Designing a nanobody against an Escherichia coli PerC family regulator

The target is a PerC family transcriptional regulator from Escherichia coli, or possibly one domain of it. The binder is a nanobody of 125 residues.

Target sequence: MIEDSKAFELEARGFYRRAAARWADVIMLVNSDEEREQAVKRRSACIRKVKGVTINRKTGKLQKFTGSHQSCTF

Starting nanobody sequence: QVQLVESGGGSVQAGGSLRLSCAASGSISSINNMGWFRQAPGKEREGVAALNTADGRTYYADSVKGRFTVSLDNAKNTVYLQMNSLKPEDTALYYCAALELTRYSDGRSSVNDYWGQGTQVTVSA

This is the structural model for those sequences.
Amino acid sequence: MIEDSKAFELEARGFYRRAAARWADVIMLVNSDEEREQAVKRRSACIRKVKGVTINRKTGKLQKFTGSHQSCTF
Amino acid sequence: QVQLVESGGGSVQAGGSLRLSCAASGSISSINNMGWFRQAPGKEREGVAALNTADGRTYYADSVKGRFTVSLDNAKNTVYLQMNSLKPEDTALYYCAALELTRYSDGRSSVNDYWGQGTQVTVSA
């Protein structure tokens, strides 16, 4: 699993727009398709939290939510 | 540690060309990827181009494909960005960046990144 301490700190503080921007930097700079795919998924999760949506784990579909302090998870 | 020093910025008219250089020094044997980012006033920083230092694979933002070329001179540990057919919208502070990726036996991968000071590119209409 790819770990970026700068993005993780932003996620922990609820700064999801900034965390998504940090993951975009990581996506550009990683040298493997596996780590890039992981970083892309992290960025997408942060963007969904900015928009107030999440993935329903049972159906795989997007749904609205109202959480305020959540880590970007898949 | 890794130090990155950019050079080659300046002012040019639209349609012109510039070549940016990024000299890397320090503990550079662990660097896996190097790239260029840019930030215009009031905008978010964006990735422009990147190069894998081991296999030479390159990546470009759609906005610069066909106009910009990233390359590496291994003997000088220097990454270049050749910018052709420049447009006013290419005006920005350009940053060189490098990434060190550490893979652990438990399957974790951690990132350590290095950034240059930036070099200004200004393209007038």

The site considered here comprises the target's N-terminal residues, Met1 to Lys6, and a helical stretch from Arg22 to Arg36, interrupted by a loop at Val30 to Ser32. Numbering runs sequentially along each chain and follows no antibody scheme.

All structures and outcomes come from comparing computed models of the complex, and none is measured. Each variant carries edits to the nanobody and is compared with the template, the best design so far. The first template is the starting sequence, which has no reliably modelled position on the target.

1. Leu101Glu leaves the nanobody a weaker binder in the prediction. The edit replaces a hydrophobic CDR3 side chain with an acidic one. Neither version docks convincingly, so no contact can explain the decline, and the template stays.

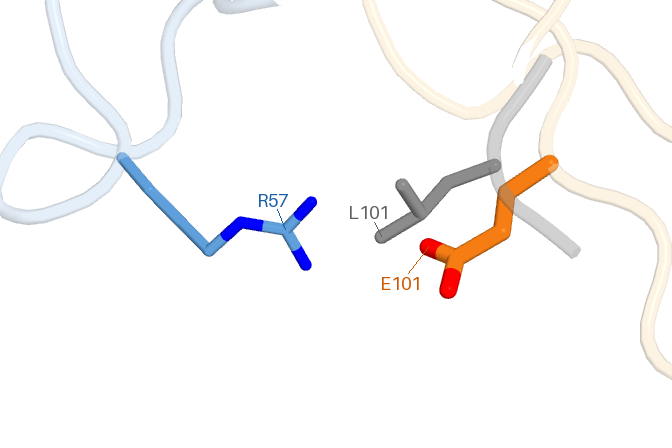
Leu101Glu near target Arg57, with the old binder laid onto the new pose; in close-ups the old side chain is gray, the new one orange and target residues blue. Dashes in these pictures mark polar contacts in a single prediction; the text goes by what most predictions agree on, which may be fewer bonds.

2. With Asn52Thr in CDR2 and Arg108Lys in CDR3, the binder is predicted to underperform the template. Both edits are mild, keeping position 52 polar and position 108 positive. The placement remains uncertain, and the pair is discarded without either being singled out.

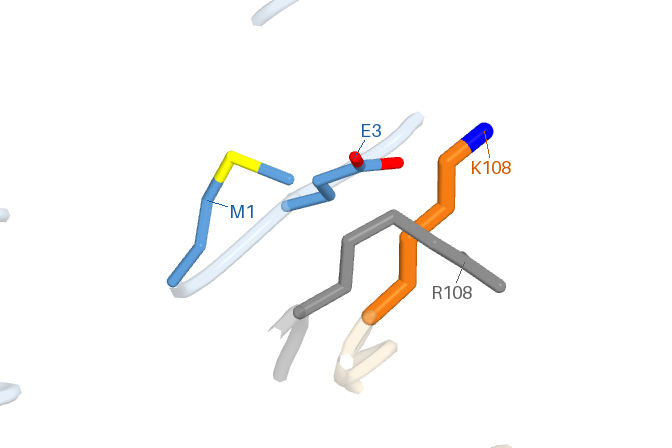
Arg108Lys with target Met1 and Glu3.

3. For Leu99Ile, the model indicates essentially unaltered binding. Moving the branch point of this CDR3 side chain preserves its size and hydrophobicity. The binder still finds no definite position, and the template keeps leucine.

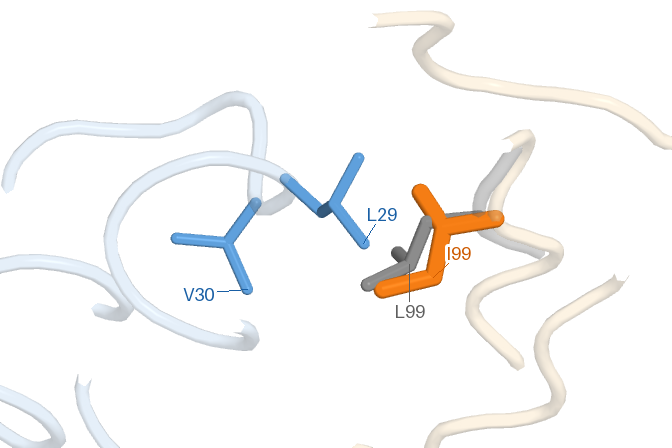
Leu99Ile with target Leu29 and Val30.

4. Against the template, Tyr59Ser with Arg103Ser likely loses on predicted binding. Small hydroxyl-bearing side chains replace an aromatic ring in CDR2 and a positive charge in CDR3. No trustworthy complex shows which loss matters, and neither edit is kept.

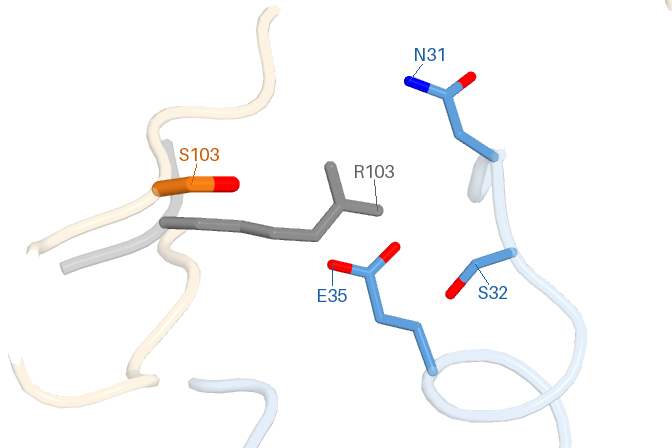
Arg103Ser with target Asn31, Ser32 and Glu35.

5. For Arg57His with Ser109Gly, the computed call is worse. CDR2 gives up a dependable positive charge, while CDR3 gains backbone freedom. Docking is again unresolved, and both edits are dropped.

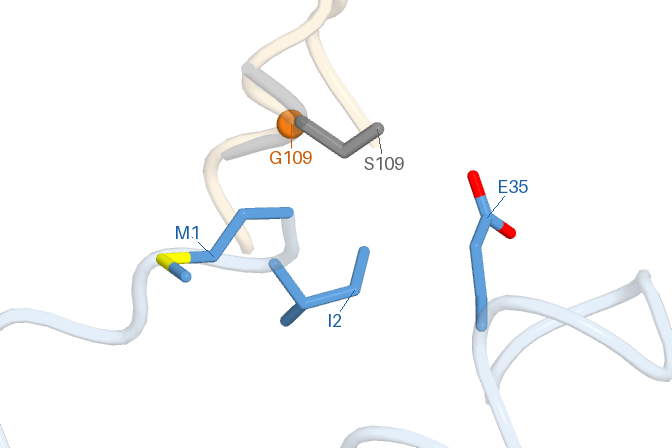
Ser109Gly with target Met1, Ile2 and Glu35.

6. Asn32Asp with Asp113Asn yields a binder predicted to be weaker. Together they move a negative charge from CDR3 to CDR1 with little change in shape. The models are too uncertain to locate the cost, and the template stands.

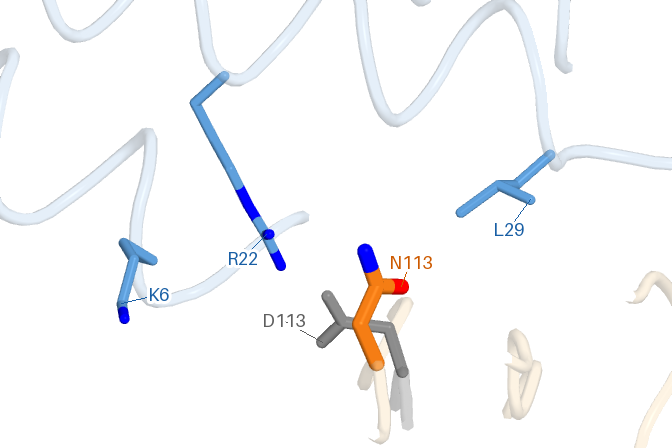
Asp113Asn with target Lys6, Arg22 and Leu29.

7. Given Ser109Leu and Ser110Ala, the binder is expected to fall short of the template. Two neighbouring CDR3 hydroxyls give way to nonpolar groups, yet no dependable interface appears. Both serines stay.

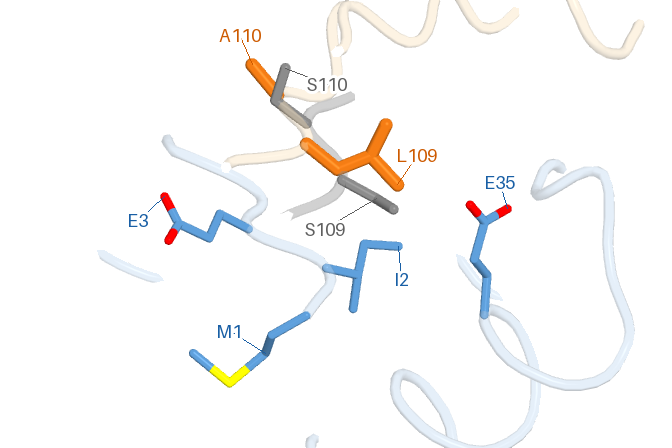
Ser109Leu and Ser110Ala with target Met1, Ile2, Glu3 and Glu35.

8. The model's output for Leu101Lys, Arg108Ile and Asp113Gln is impaired binding. These edits relocate a positive charge within CDR3 and remove a negative one. There are no reliable contacts to interpret, and the set is rejected.

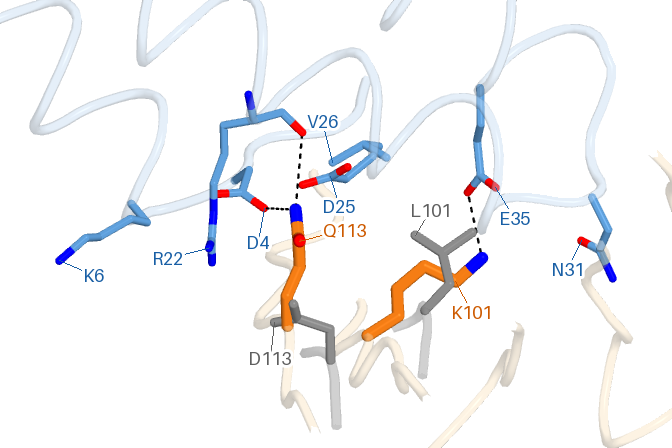
Asp113Gln and Leu101Lys with target Asp4, Lys6, Arg22, Asp25, Val26, Asn31 and Glu35.

9. Gly35Ala, Arg103Glu and Ser109His together likely lose to the template on modelled binding. They add a methyl group in CDR1, and a charge reversal and a ring in CDR3. The complex remains ill defined, and none is carried forward.

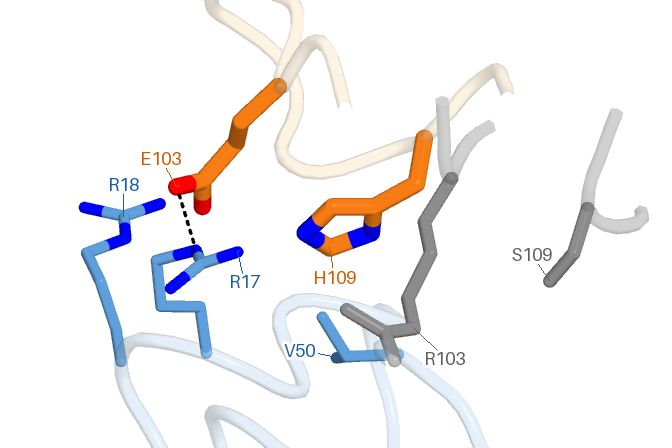
Ser109His and Arg103Glu near target Arg17, Arg18 and Val50, with the old binder laid onto the new pose.

10. For Asp113Leu, the predicted verdict is far better. The binder now takes up a definite position, with its CDR3 Leu113 resting against target Arg22, Asp25 and Leu29. Leucine can cover both another leucine and the hydrocarbon portions of charged side chains, which plausibly helps settle this particular sequence onto the helix. Since aspartate had no reliable contacts to compare, this does not show that a charge is unsuitable here. The variant becomes the template.

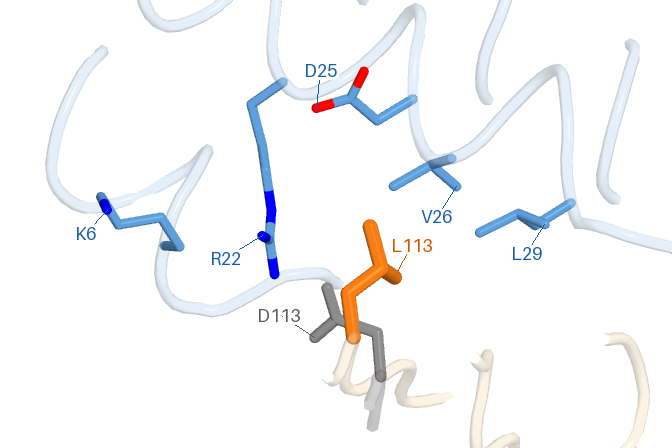
Asp113Leu with target Lys6, Arg22, Asp25, Val26 and Leu29.

11. Leu99Phe with Leu101Gly makes the nanobody a far weaker binder in the model. In the template, Leu99 lies against target Leu29 and Val30, and Leu101 just grazes target Glu35. After the edits, the defined placement is gone. Phenylalanine may crowd the end of the target helix, or glycine may loosen CDR3, but the two cannot be separated. Both leucines remain.

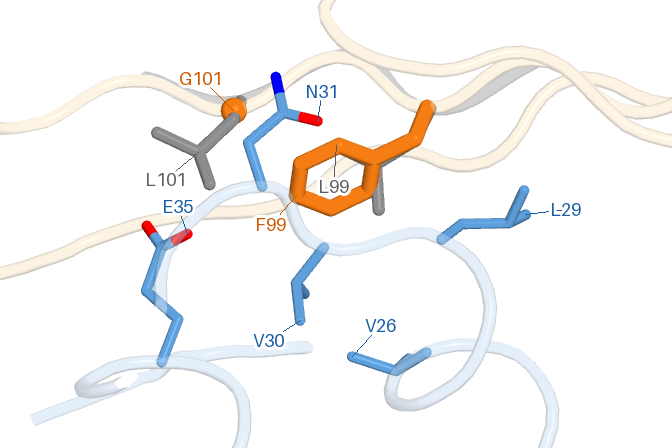
Leu99Phe and Leu101Gly with target Val26, Leu29, Val30, Asn31 and Glu35.

12. With Asn52Asp and Arg108Asp, the binder is predicted to underperform the template by a wide margin. Binder Asn52 has only a glancing contact with target Asn31, whereas Arg108 lies along target Glu3 and forms a salt bridge with it. The variant no longer docks reliably. Turning that attraction into repulsion is a plausible cause, although the new charge at position 52 may contribute. Neither edit is kept.

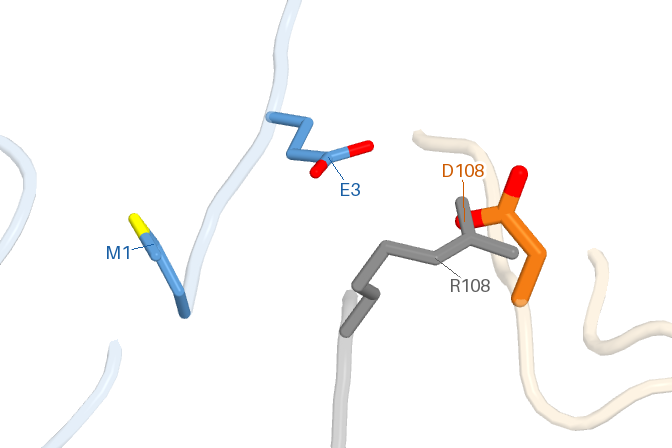
Arg108Asp near target Met1 and Glu3, with the variant laid onto the earlier design's pose.

13. For Leu101Ile, modelled binding is about unchanged. Leucine brushes target Glu35, and isoleucine brushes both Glu35 and Asn31. Such light contacts probably discriminate little between two side chains of equal size. The template is retained.

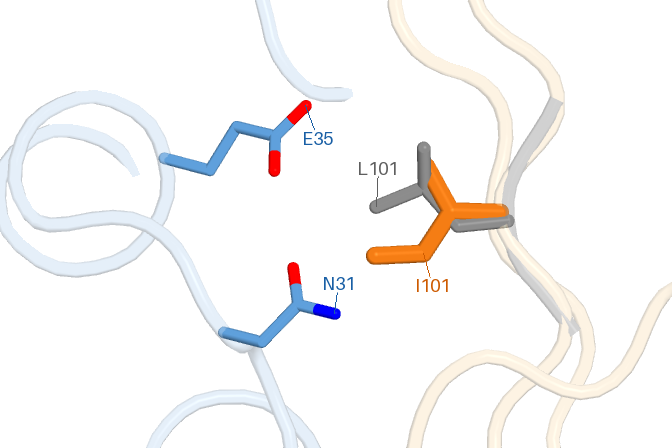
Leu101Ile with target Asn31 and Glu35.

14. Against the template, Gly107Arg likely loses on computed binding. This CDR3 position keeps its backbone hydrogen bond to the backbone of target Met1, but its neighbours suffer. Binder Arg108 stops packing against target Glu3, and Ser109 loses both its hydrogen bond and its packing with target Glu35. Glycine may allow a loop shape that arginine disturbs, and it stays in the template.

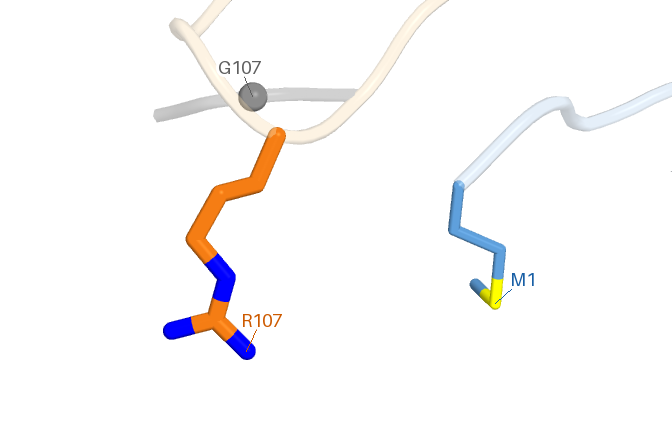
Gly107Arg with target Met1.

15. For Arg103Lys with Ser109His, the computed call is no real difference. Binder Arg103 forms a salt bridge with target Glu35, whereas lysine makes no lasting contact. Histidine preserves Ser109's backbone hydrogen bonds to target Met1 and Glu3 and its hydrogen bond to Glu35, though it loses the packing against Glu35. The salt bridge therefore seems dispensable here, unless histidine compensates for it. The template is unchanged.

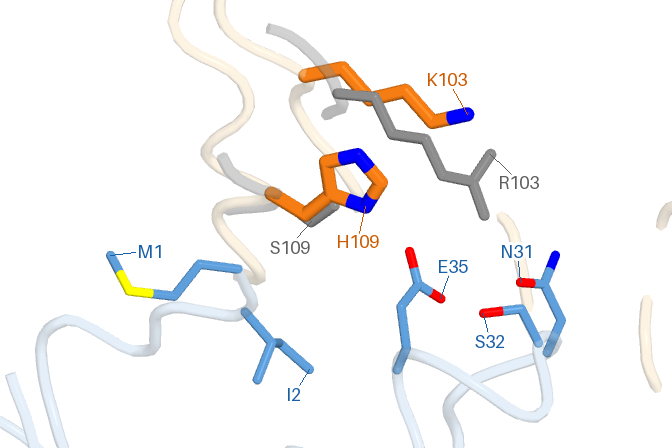
Ser109His and Arg103Lys with target Met1, Ile2, Asn31, Ser32 and Glu35.

16. Leu99Ser with Leu113Asp leaves the nanobody a stronger binder in the prediction. Position 99 trades packing against target Leu29 and Val30 for a hydrogen bond to the Leu29 backbone. Asp113 still touches target Leu29 and, in place of leucine's packing on Arg22 and Asp25, forms salt bridges with Lys6 and Arg22. CDR1 also engages: Asn32 hydrogen-bonds through its backbone to target Asn31, while Asn33 bonds to the target Met28 backbone and packs against Asn31 instead of Leu29. Binder Ser109 loses its packing on target Glu35, and Val111 its backbone bond to target Glu3.

The gain over the template belongs to the pair. However, restoring Asp113 means that this variant differs from the start only by Leu99Ser, so that edit alone suffices for the improvement over the start. A small polar side chain may let the binder seat closely where the target helix ends. This variant becomes the template.

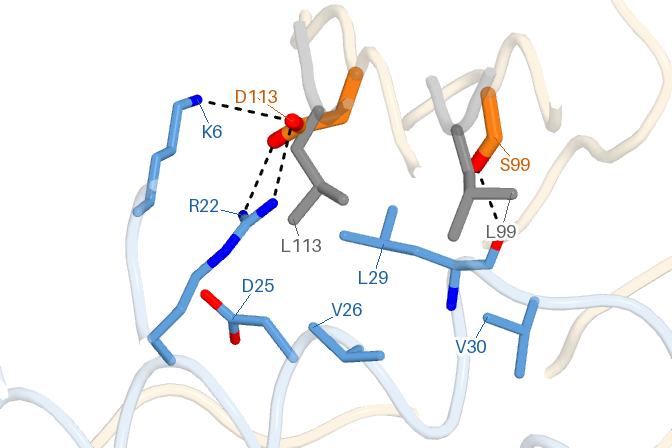
Leu113Asp and Leu99Ser with target Lys6, Arg22, Asp25, Val26, Leu29 and Val30.

17. With Ala54Gly, Tyr59Ile and Leu101Ile, the binder is predicted to outperform the template. CDR2 position 54 has no persistent target contact before or after. Ile59 packs against target Met28 and Arg36, as tyrosine does, and Ile101 keeps leucine's contacts with target Val30 and Asn31. Elsewhere, binder Ala50 leaves target Met28, and binder Arg57 approaches the like charge of target Arg36. These contacts do not explain the gain, and Leu101Ile alone made little difference on an earlier template. All three edits are carried forward.

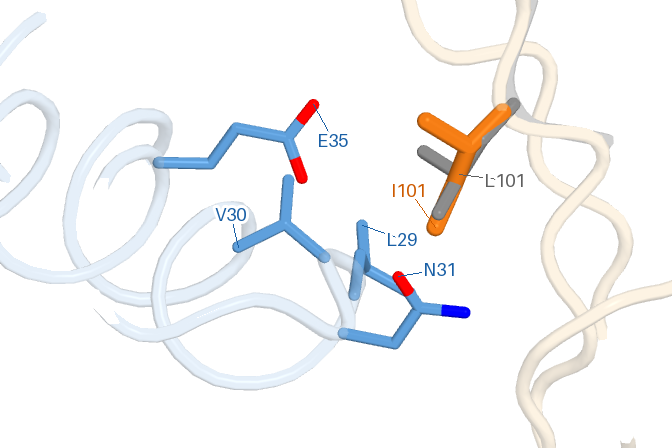
Leu101Ile with target Leu29, Val30, Asn31 and Glu35.

18. For Asn32Tyr with Ser110Asp, the model indicates severely impaired binding. Tyr32 packs against target Asn31 but lacks asparagine's backbone hydrogen bond to it. Ser110 only skims target Ile2 and Glu3, whereas Asp110 packs against and hydrogen-bonds to target Ser5, close to the like charge of Asp4. Binder Asn33, Ala50 and Ser99 gain packing on target Met28 or Leu29. However, Asn33 loses its bond to the target Leu29 backbone, Ile101 leaves target Asn31, and Arg108 loses its salt bridge with target Glu3. Repulsion and the lost polar contacts probably outweigh the new packing, though neither edit is isolated. The template stays.

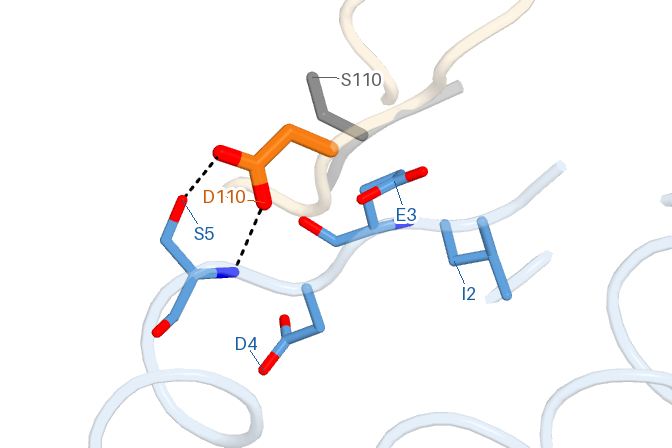
Ser110Asp with target Ile2, Glu3, Asp4 and Ser5.

The best design overall is variant 17, which differs from the start by Ala54Gly, Tyr59Ile, Leu99Ser and Leu101Ile. It has a confidently modelled interface and is predicted to bind far better than the start.

Final nanobody sequence: QVQLVESGGGSVQAGGSLRLSCAASGSISSINNMGWFRQAPGKEREGVAALNTGDGRTIYADSVKGRFTVSLDNAKNTVYLQMNSLKPEDTALYYCAASEITRYSDGRSSVNDYWGQGTQVTVSA

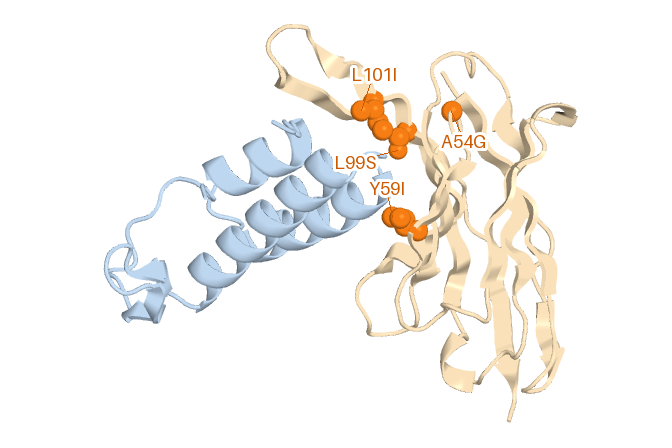
The whole final complex, with the target pale blue, the binder pale orange and the side chains that differ from the start as orange spheres.

Against this target, the predictions favor hydrophobic cover for the helix, bordered by hydrogen bonds and matched charges. Binder framework residues Phe37 and Trp115 cover target Asp25 and Leu29, while Phe37 and Ile59 cover Met28. At the helix end, the models favor small polar side chains, with binder Ser99 and Asn33 bonding to the target backbone. Binder Asn32, Asn52 and an aliphatic residue at 101 gather around target Asn31.

The favored charges are complementary: binder Asp113 faces target Lys6 and Arg22, Arg45 faces Asp25, Arg57 faces Asp33, and Arg108 faces Glu3. Arg103 pairs with target Glu35 but appears less essential. Leucine at 113 is a nonpolar alternative, tested alongside Leu99. Binder Gly107 and Ser109 hold the target's N-terminus through backbone hydrogen bonds, with glycine preferred to arginine at 107.

The predictions argue against acidic side chains at binder positions 108 and 110, beside the target's Glu3 and Asp4, against aromatic bulk at 32 or 99, and against glycine at 101. Each of these cautions rests on a variant with more than one edit, so it remains an inference.